Interviewer: This site, on a bacterial nucleotidyltransferase domain-containing protein, mixes arginines, aspartates and exposed hydrophobic side chains. How does one nanobody suit all three?

The target sequence is: MEIIEVEKVDEDLLDQIKEIIVSSINPQKIILFGSHAYGNPHKGSDIDILVVVDQLYGSRREMRIKIRRLLRKYLIAKDIIIATVEDLEEWKNVPQAFLTQIIEKGRVLYER

The starting nanobody is: EVQLVESGGGLVQAGGSLRLSCVASGIDLDGDVNAWYRQPPGNERDWVATIYRRRTEYADSVKGRFTVSRDNAKNTLYLQMNSLEPEDTATYYCWDYDFSIWGQGTLVTVSS

Here is the predicted structure of the unmutated complex.
Amino acid sequence: MEIIEVEKVDEDLLDQIKEIIVSSINPQKIILFGSHAYGNPHKGSDIDILVVVDQLYGSRREMRIKIRRLLRKYLIAKDIIIATVEDLEEWKNVPQAFLTQIIEKGRVLYER
Amino acid sequence: EVQLVESGGGLVQAGGSLRLSCVASGIDLDGDVNAWYRQPPGNERDWVATIYRRRTEYADSVKGRFTVSRDNAKNTLYLQMNSLEPEDTATYYCWDYDFSIWGQGTLVTVSS
Repeated sequence: MEIIEVEKVDEDLLDQIKEIIVSSINPQKIILFGSHAYGNPHKGSDIDILVVVDQLYGSRREMRIKIRRLLRKYLIAKDIIIATVEDLEEWKNVPQAFLTQIIEKGRVLYER
Repeated sequence: EVQLVESGGGLVQAGGSLRLSCVASGIDLDGDVNAWYRQPPGNERDWVATIYRRRTEYADSVKGRFTVSRDNAKNTLYLQMNSLEPEDTATYYCWDYDFSIWGQGTLVTVSS
């Protein structure tokens, strides 16, 4: 397996990550959050991604592990959060909830 | 079997401190979104604090007084509660978002 060192998170890398996740998981939405979406990223900053699905296959933990495996060739720290469309409906009524902030401030990479 | 078990609740005078623990079994908390909620007597369950990796968030009512933390080696979530007020009286629940599970709760009573 070829390991790809990541010098910076650019549009080409984000597009590659998006395409891998879409082809493997068929998500409803992919949202970039954290410093690469609305902060000041530094060298070594995590790529933070929320993946929204219609329904779970297994637990959110199992799906997170699957996505991390698909992206393991990229040598960069990755934060993956899995949510369902139903989760987003439940969380919109909880002020300052972590998930709600991702939805409000994040950058949509993919939406079906 | 996946379980979360809270402990550390009790009776404490206003101005006092307590440390709540939540021990997970059947899952590894590392990498999950975890939170503390509380249910005051006769009221709905309110969000208290969330931890995800290096990020923490707090309800306005507890900011500066409560600290959430996680010890991955012990698979335990903590809530350090300082400067307790009678309004903090509630049953405190830990929560794992990734598995959608709650603990059974631990009662905290703060007397004046």

Designer: Initially, the binder's CDR1 and CDR3 face the target's helical R60, R61 and R64, while CDR2 meets target D79, I81 and F98. Numbering is sequential along each chain, without an antibody scheme. Every structure and binding outcome here is a computed prediction, not a measurement.

Interviewer: What does G31→D + E57→D do, in CDR1 and CDR2?

Designer: The modelled interaction gets stronger, and this becomes the current lead. Binder D31 keeps glycine's backbone hydrogen bond to target R64 and adds salt bridges to R64 and R68. The shorter D57 loses a hydrogen bond to target Q101 and only grazes F98. The new charge pairs are the likelier cause, though neither substitution is tested alone.

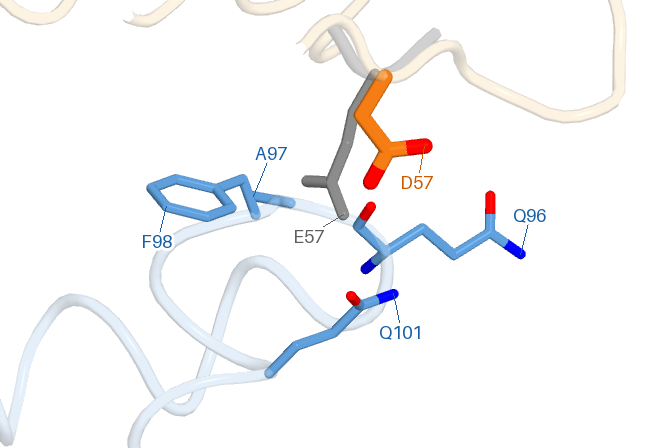
E57→D is shown with target A97, F98 and Q101, the old side chain gray, the new orange and the target blue. Throughout, dashed lines are the polar contacts of just the one model drawn; the text counts only contacts that most of the models share.

Interviewer: And Y52→H, in CDR2?

Designer: Little change is expected, so the current lead stays. Histidine still lies against target D79 and I81, trading contact with F98 for a hydrogen bond to D79, perhaps an even exchange.

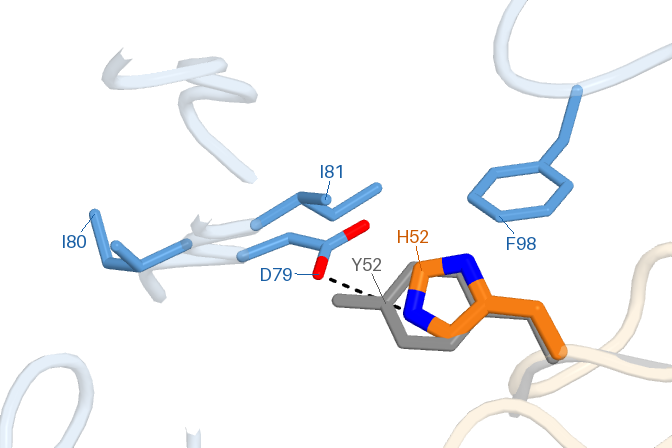
Y52→H appears with target D79, I81 and F98.

Interviewer: What about D28→G + Y97→N, in CDR1 and CDR3?

Designer: That is expected to hurt. Binder G28 preserves the backbone hydrogen bond to target R61. Y97, however, rests against target R60, I81, I82 and W91 and hydrogen-bonds to D87, whereas asparagine keeps only a bond to the I82 backbone. Losing the ring probably explains the decline.

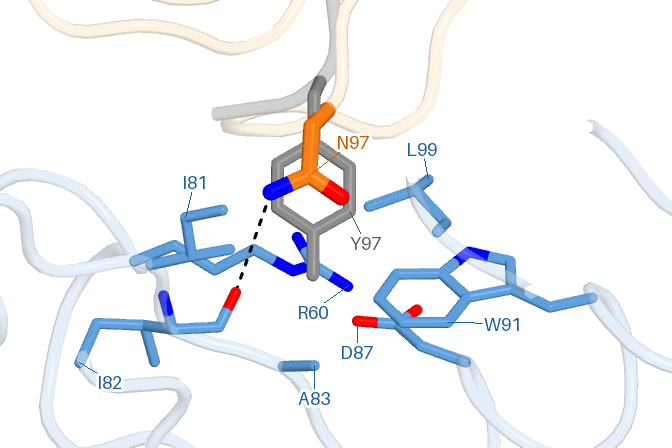
Y97→N is shown among target R60, I82, D87 and W91.

Interviewer: How does R55→Y + A59→P fare, both in CDR2?

Designer: The modelled interaction weakens. Binder R55 forms salt bridges with target D48 and D79 and leans on F98; tyrosine finds no lasting contact. Binder position 59 has none before or after, but proline could strain the backbone, so either substitution may be responsible.

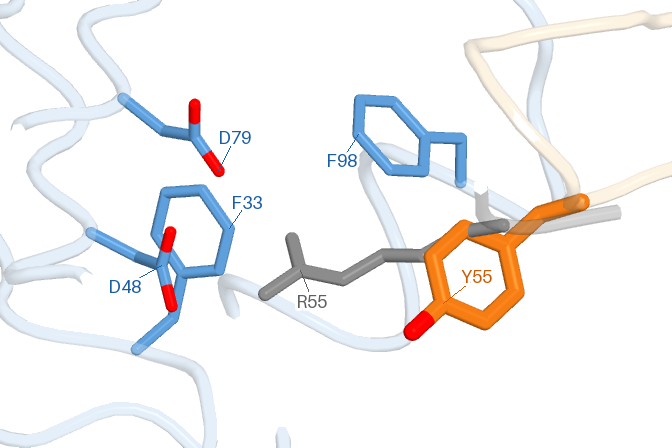
R55→Y appears with target D48, D79 and F98.

Interviewer: What happens with Y97→D?

Designer: It is expected to hurt badly, and the binder can no longer be placed reliably. Presumably a short, charged side chain suits the space by target I82 and W91 poorly.

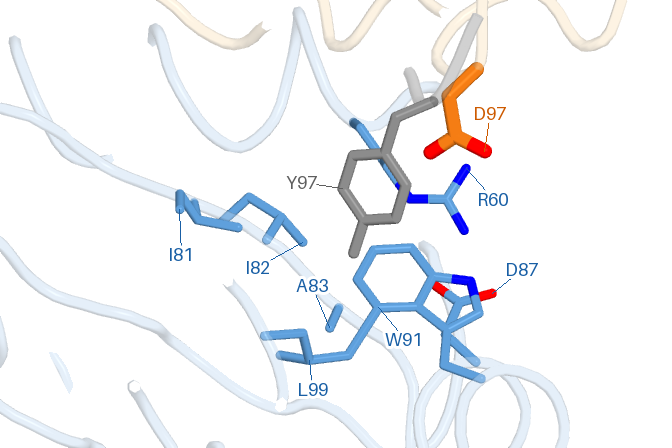
Y97→D is drawn with target I82, D87 and W91.

Interviewer: And D30→E + D57→H, in CDR1 and CDR2?

Designer: The modelled interaction holds level, and neither is kept. Binder H57 settles against target F98, while E30 gives up a faint touch on R61. Binder D31 also loses both salt bridges, so gains and losses may cancel.

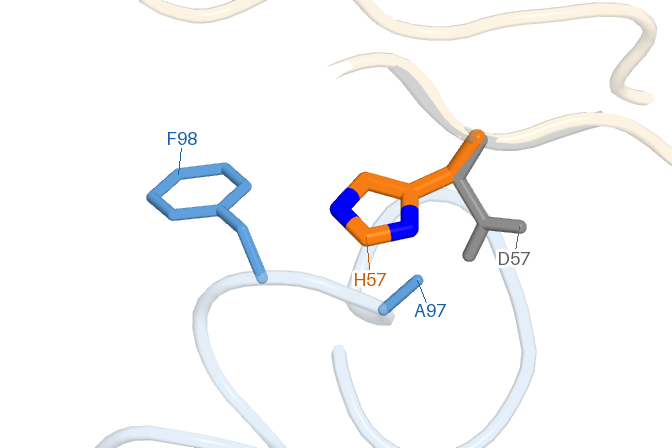
D57→H appears with target A97 and F98, the old binder overlaid on the new pose.

Interviewer: What comes of R53→K + R55→L, in CDR2?

Designer: No real change is predicted, so the current lead stands. Lysine preserves the salt bridge to target D79. Leucine loses the bridges of binder R55 but still covers target F98, suggesting that nonpolar contact may matter more than charge there.

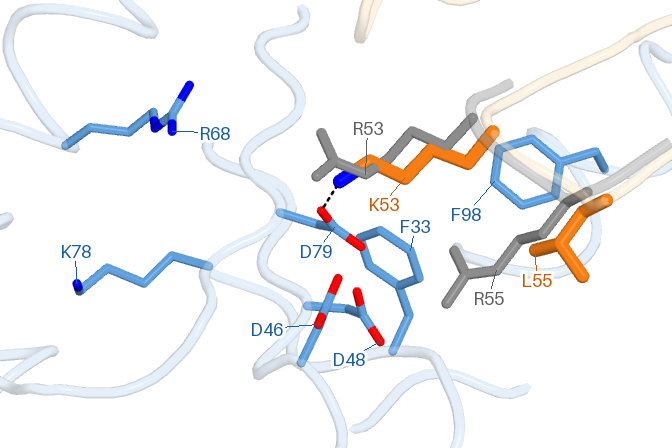
R53→K + R55→L is shown with target D48, D79 and F98.

Interviewer: How about Y97→D + S100→N, in CDR3?

Designer: The modelled interaction gets much weaker. Binder S100 normally hydrogen-bonds to target R60, but this complex is too uncertain to show what asparagine does. Y97→D alone already brings a large decline.

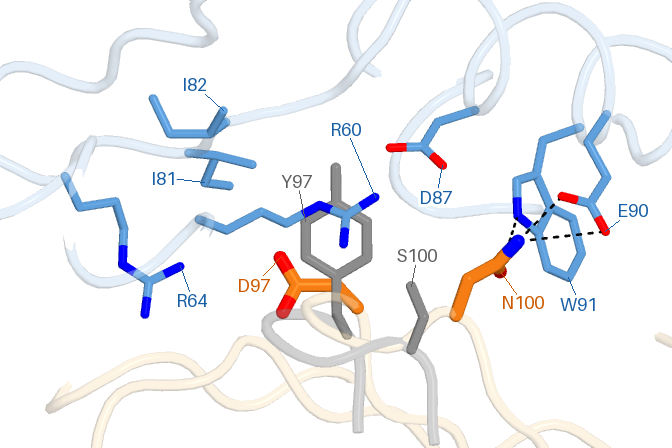
Y97→D + S100→N appears with target R60, D87 and W91.

Interviewer: And D32→E, in CDR1?

Designer: It is expected to hurt greatly. The salt bridge to target R61 survives, but binder D28, R55 and Y97 lose their contacts with target R61, F98 and W91, respectively. The extra methylene may shift the binder, although these contacts hardly explain so large an effect.

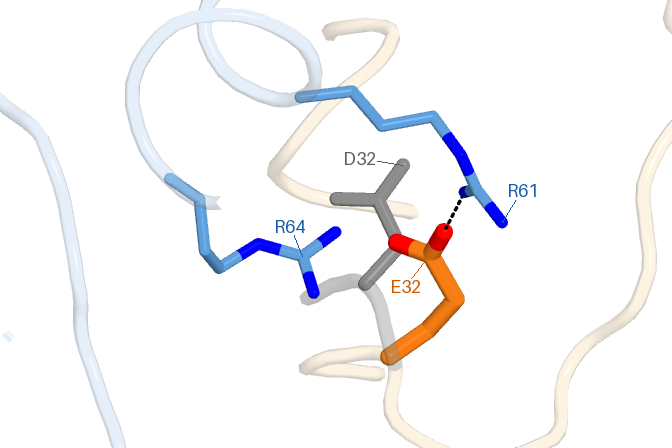
D32→E is drawn beside target R61 and R64.

Interviewer: What does D57→M + W95→V do, in CDR2 and CDR3?

Designer: It makes the modelled interaction far weaker. Methionine gains contact with target F98, while binder R55 loses it. The bridge from binder D31 to target R68 also goes, as does Y97's bond to the target I82 backbone. Neither residue at binder position 95 steadily touches the target, so tryptophan might support the loops, but this trial cannot separate the substitutions.

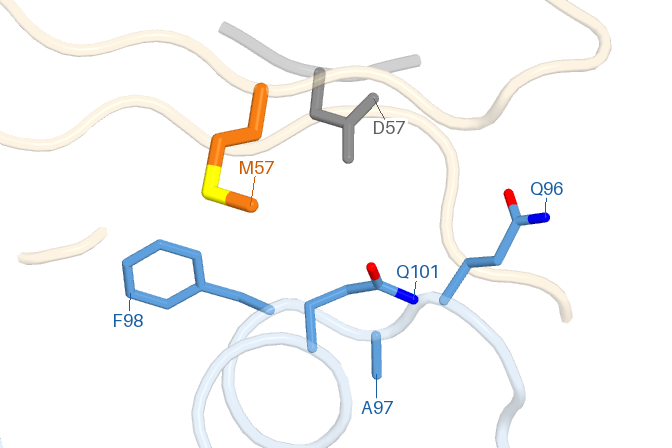
D57→M appears with target A97, F98 and Q101.

Interviewer: And D30→K + Y52→F?

Designer: The prediction is about the same, and neither carries forward. Phenylalanine keeps tyrosine's packing and adds target F33, so the hydroxyl looks dispensable. Binder K30 only brushes target R61 and R64, while neighbouring D31 and D32 lose their salt bridges. Better packing may offset that loss.

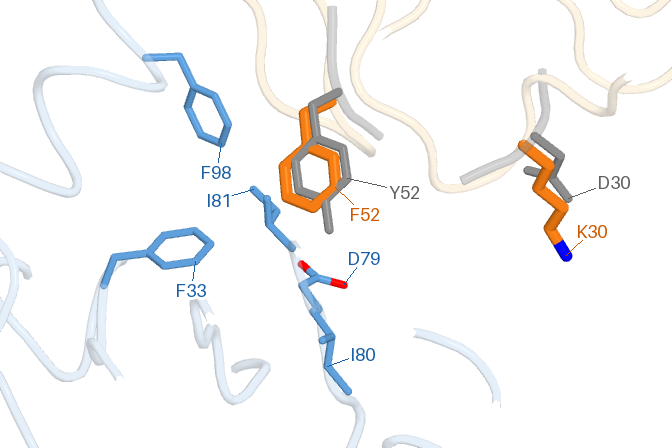
Y52→F + D30→K is shown with target F33, I81 and F98.

Interviewer: What about D31→P + Y97→D?

Designer: This pair is expected to hurt severely, leaving no dependable binding geometry. Proline removes the carboxylate that pairs with target R64 and R68, but its effect cannot be read alongside Y97→D.

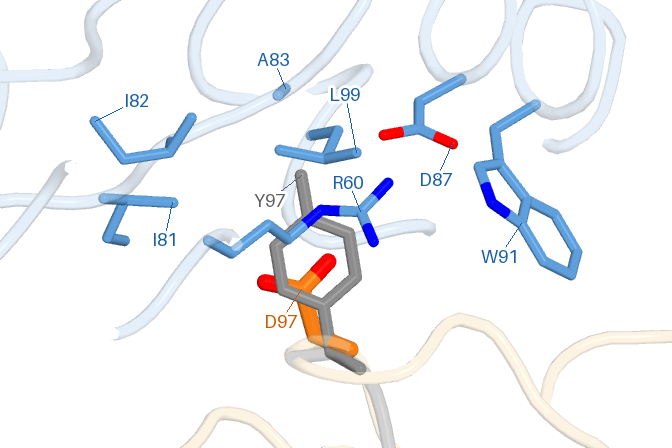
Y97→D appears among target R60, I82 and W91.

Interviewer: How does D98→Q fare, in CDR3?

Designer: The modelled interaction weakens sharply. Binder D98 bridges target R61 and R64; with glutamine, no trustworthy arrangement emerges. The amide is both neutral and longer, so charge and fit could each contribute.

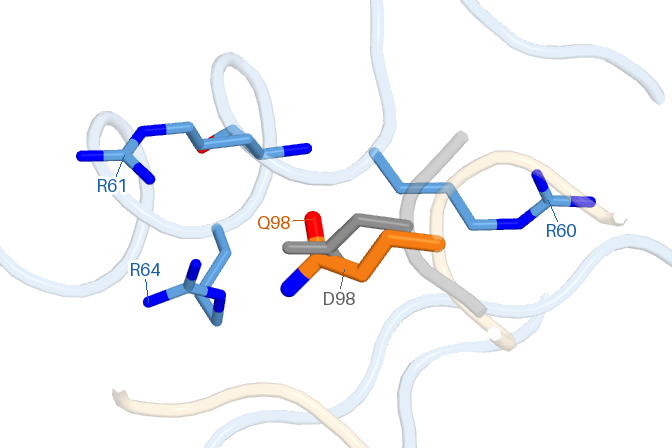
D98→Q is drawn with target R60, R61 and R64.

Interviewer: And A59→Q + Y97→V?

Designer: That is expected to hurt a great deal, and the binder's placement becomes uncertain. Binder A59 has no regular target contact, so suspicion falls on valine. Although hydrophobic, it lacks tyrosine's reach and its hydroxyl.

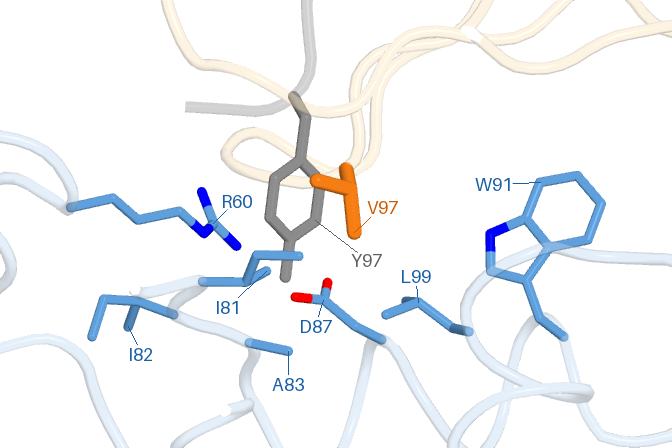
Y97→V is shown with target I82, D87 and W91.

Interviewer: What happens with V33→I, in CDR1?

Designer: It is expected to help, and joins D31 and D57 in the current lead. Valine makes no consistent contact, whereas isoleucine, one carbon larger, reaches I81 on a target strand. Hydrogen bonds also appear from binder Y52 to target D79, and from binder R53 and D98 to the backbones of target K78 and R60, respectively. Filling a small hydrophobic gap may seat all three loops better.

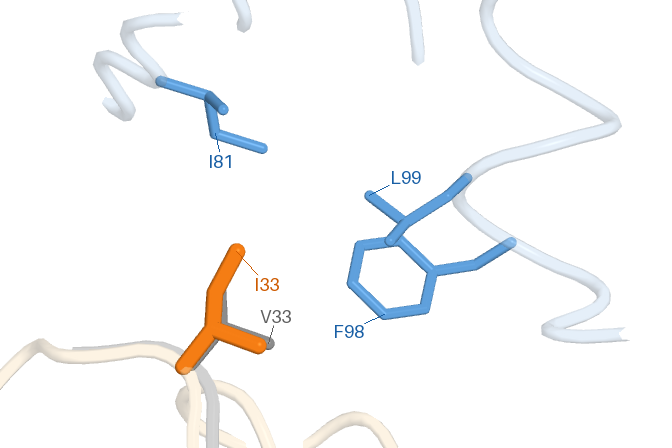
V33→I appears with target I81, F98 and L99.

Interviewer: And Y52→T?

Designer: The modelled interaction becomes much weaker than the current lead's. Threonine retains the hydrogen bond to target D79 but loses the packing against D79, I81 and F98. Since histidine and phenylalanine are tolerated in earlier trials, a flat ring seems to be what matters.

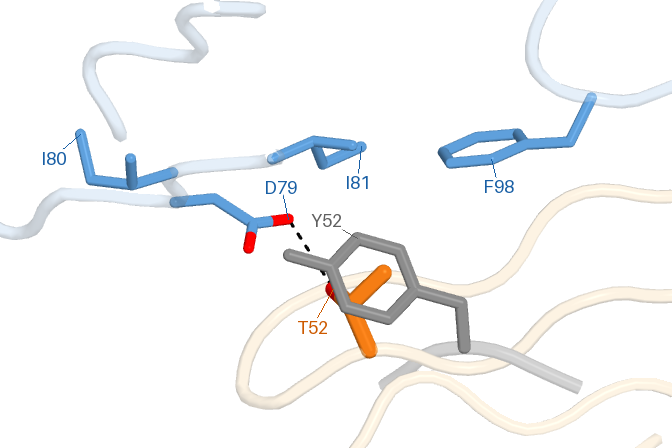
Y52→T is drawn with target D79, I81 and F98.

Interviewer: What about R55→S + D98→E?

Designer: Together they are expected to hurt considerably. Serine gives up target D79 and F98. Glutamate keeps the salt bridge to target R64 but loses the one to R61, along with the backbone-to-backbone bond to R60. Either loss could contribute.

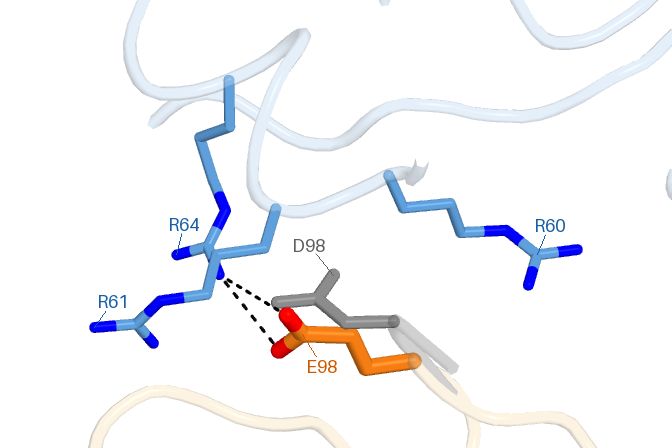
D98→E is shown beside target R60, R61 and R64.

Interviewer: And D98→E alone?

Designer: The modelled interaction again gets far weaker. Even with binder R55 intact, glutamate misses the bridge to target R61, and binder D32 loses its own. The charge is unchanged, so aspartate's shorter length appears important.

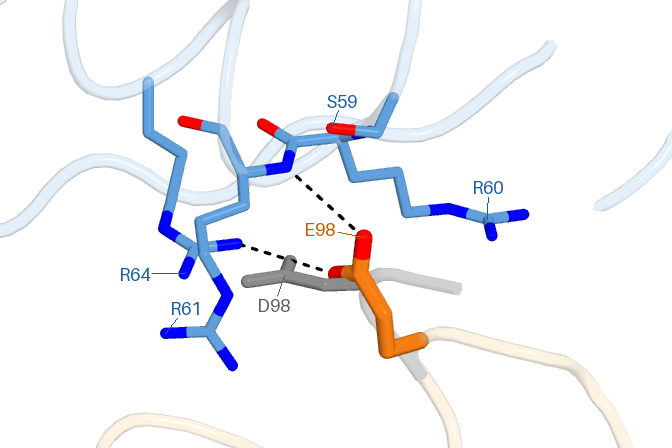
D98→E appears with target S59, R60, R61 and R64.

Interviewer: Which design is best overall?

Designer: The one carrying G31→D + V33→I + E57→D. Its modelled interaction is far stronger than the starting nanobody's, and its interface is confidently predicted.

Its sequence is: EVQLVESGGGLVQAGGSLRLSCVASGIDLDDDINAWYRQPPGNERDWVATIYRRRTDYADSVKGRFTVSRDNAKNTLYLQMNSLEPEDTATYYCWDYDFSIWGQGTLVTVSS

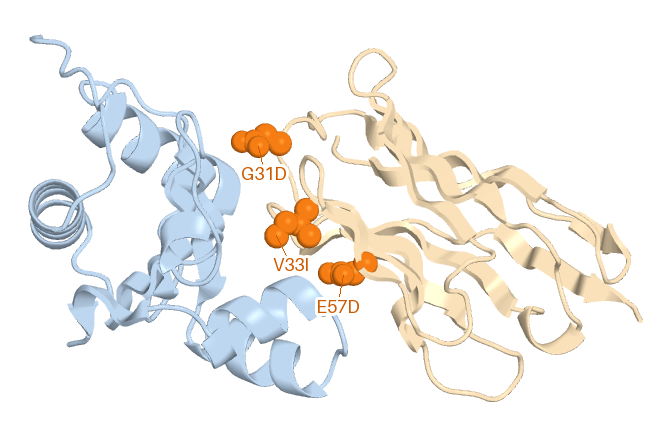
The final complex shows the target in pale blue and the binder in pale orange, with G31→D + V33→I + E57→D as orange spheres.

Interviewer: So what does this target want from a binder?

Designer: The predictions favor short acidic side chains facing the target's arginine-rich helix: aspartate at binder positions 32 and 98, and probably 31. Against the target's strand, they favor tyrosine at binder position 97, which both packs and hydrogen-bonds, an aromatic ring at 52 and isoleucine at 33. Binder position 53 appears to accept either arginine or lysine opposite target D79, and 55 seems to prefer a side chain that reaches target F98. The predictions argue against lengthening the binder's aspartates at 32 or 98, putting glutamine at 98, or replacing the rings at 52 and 97 with small side chains.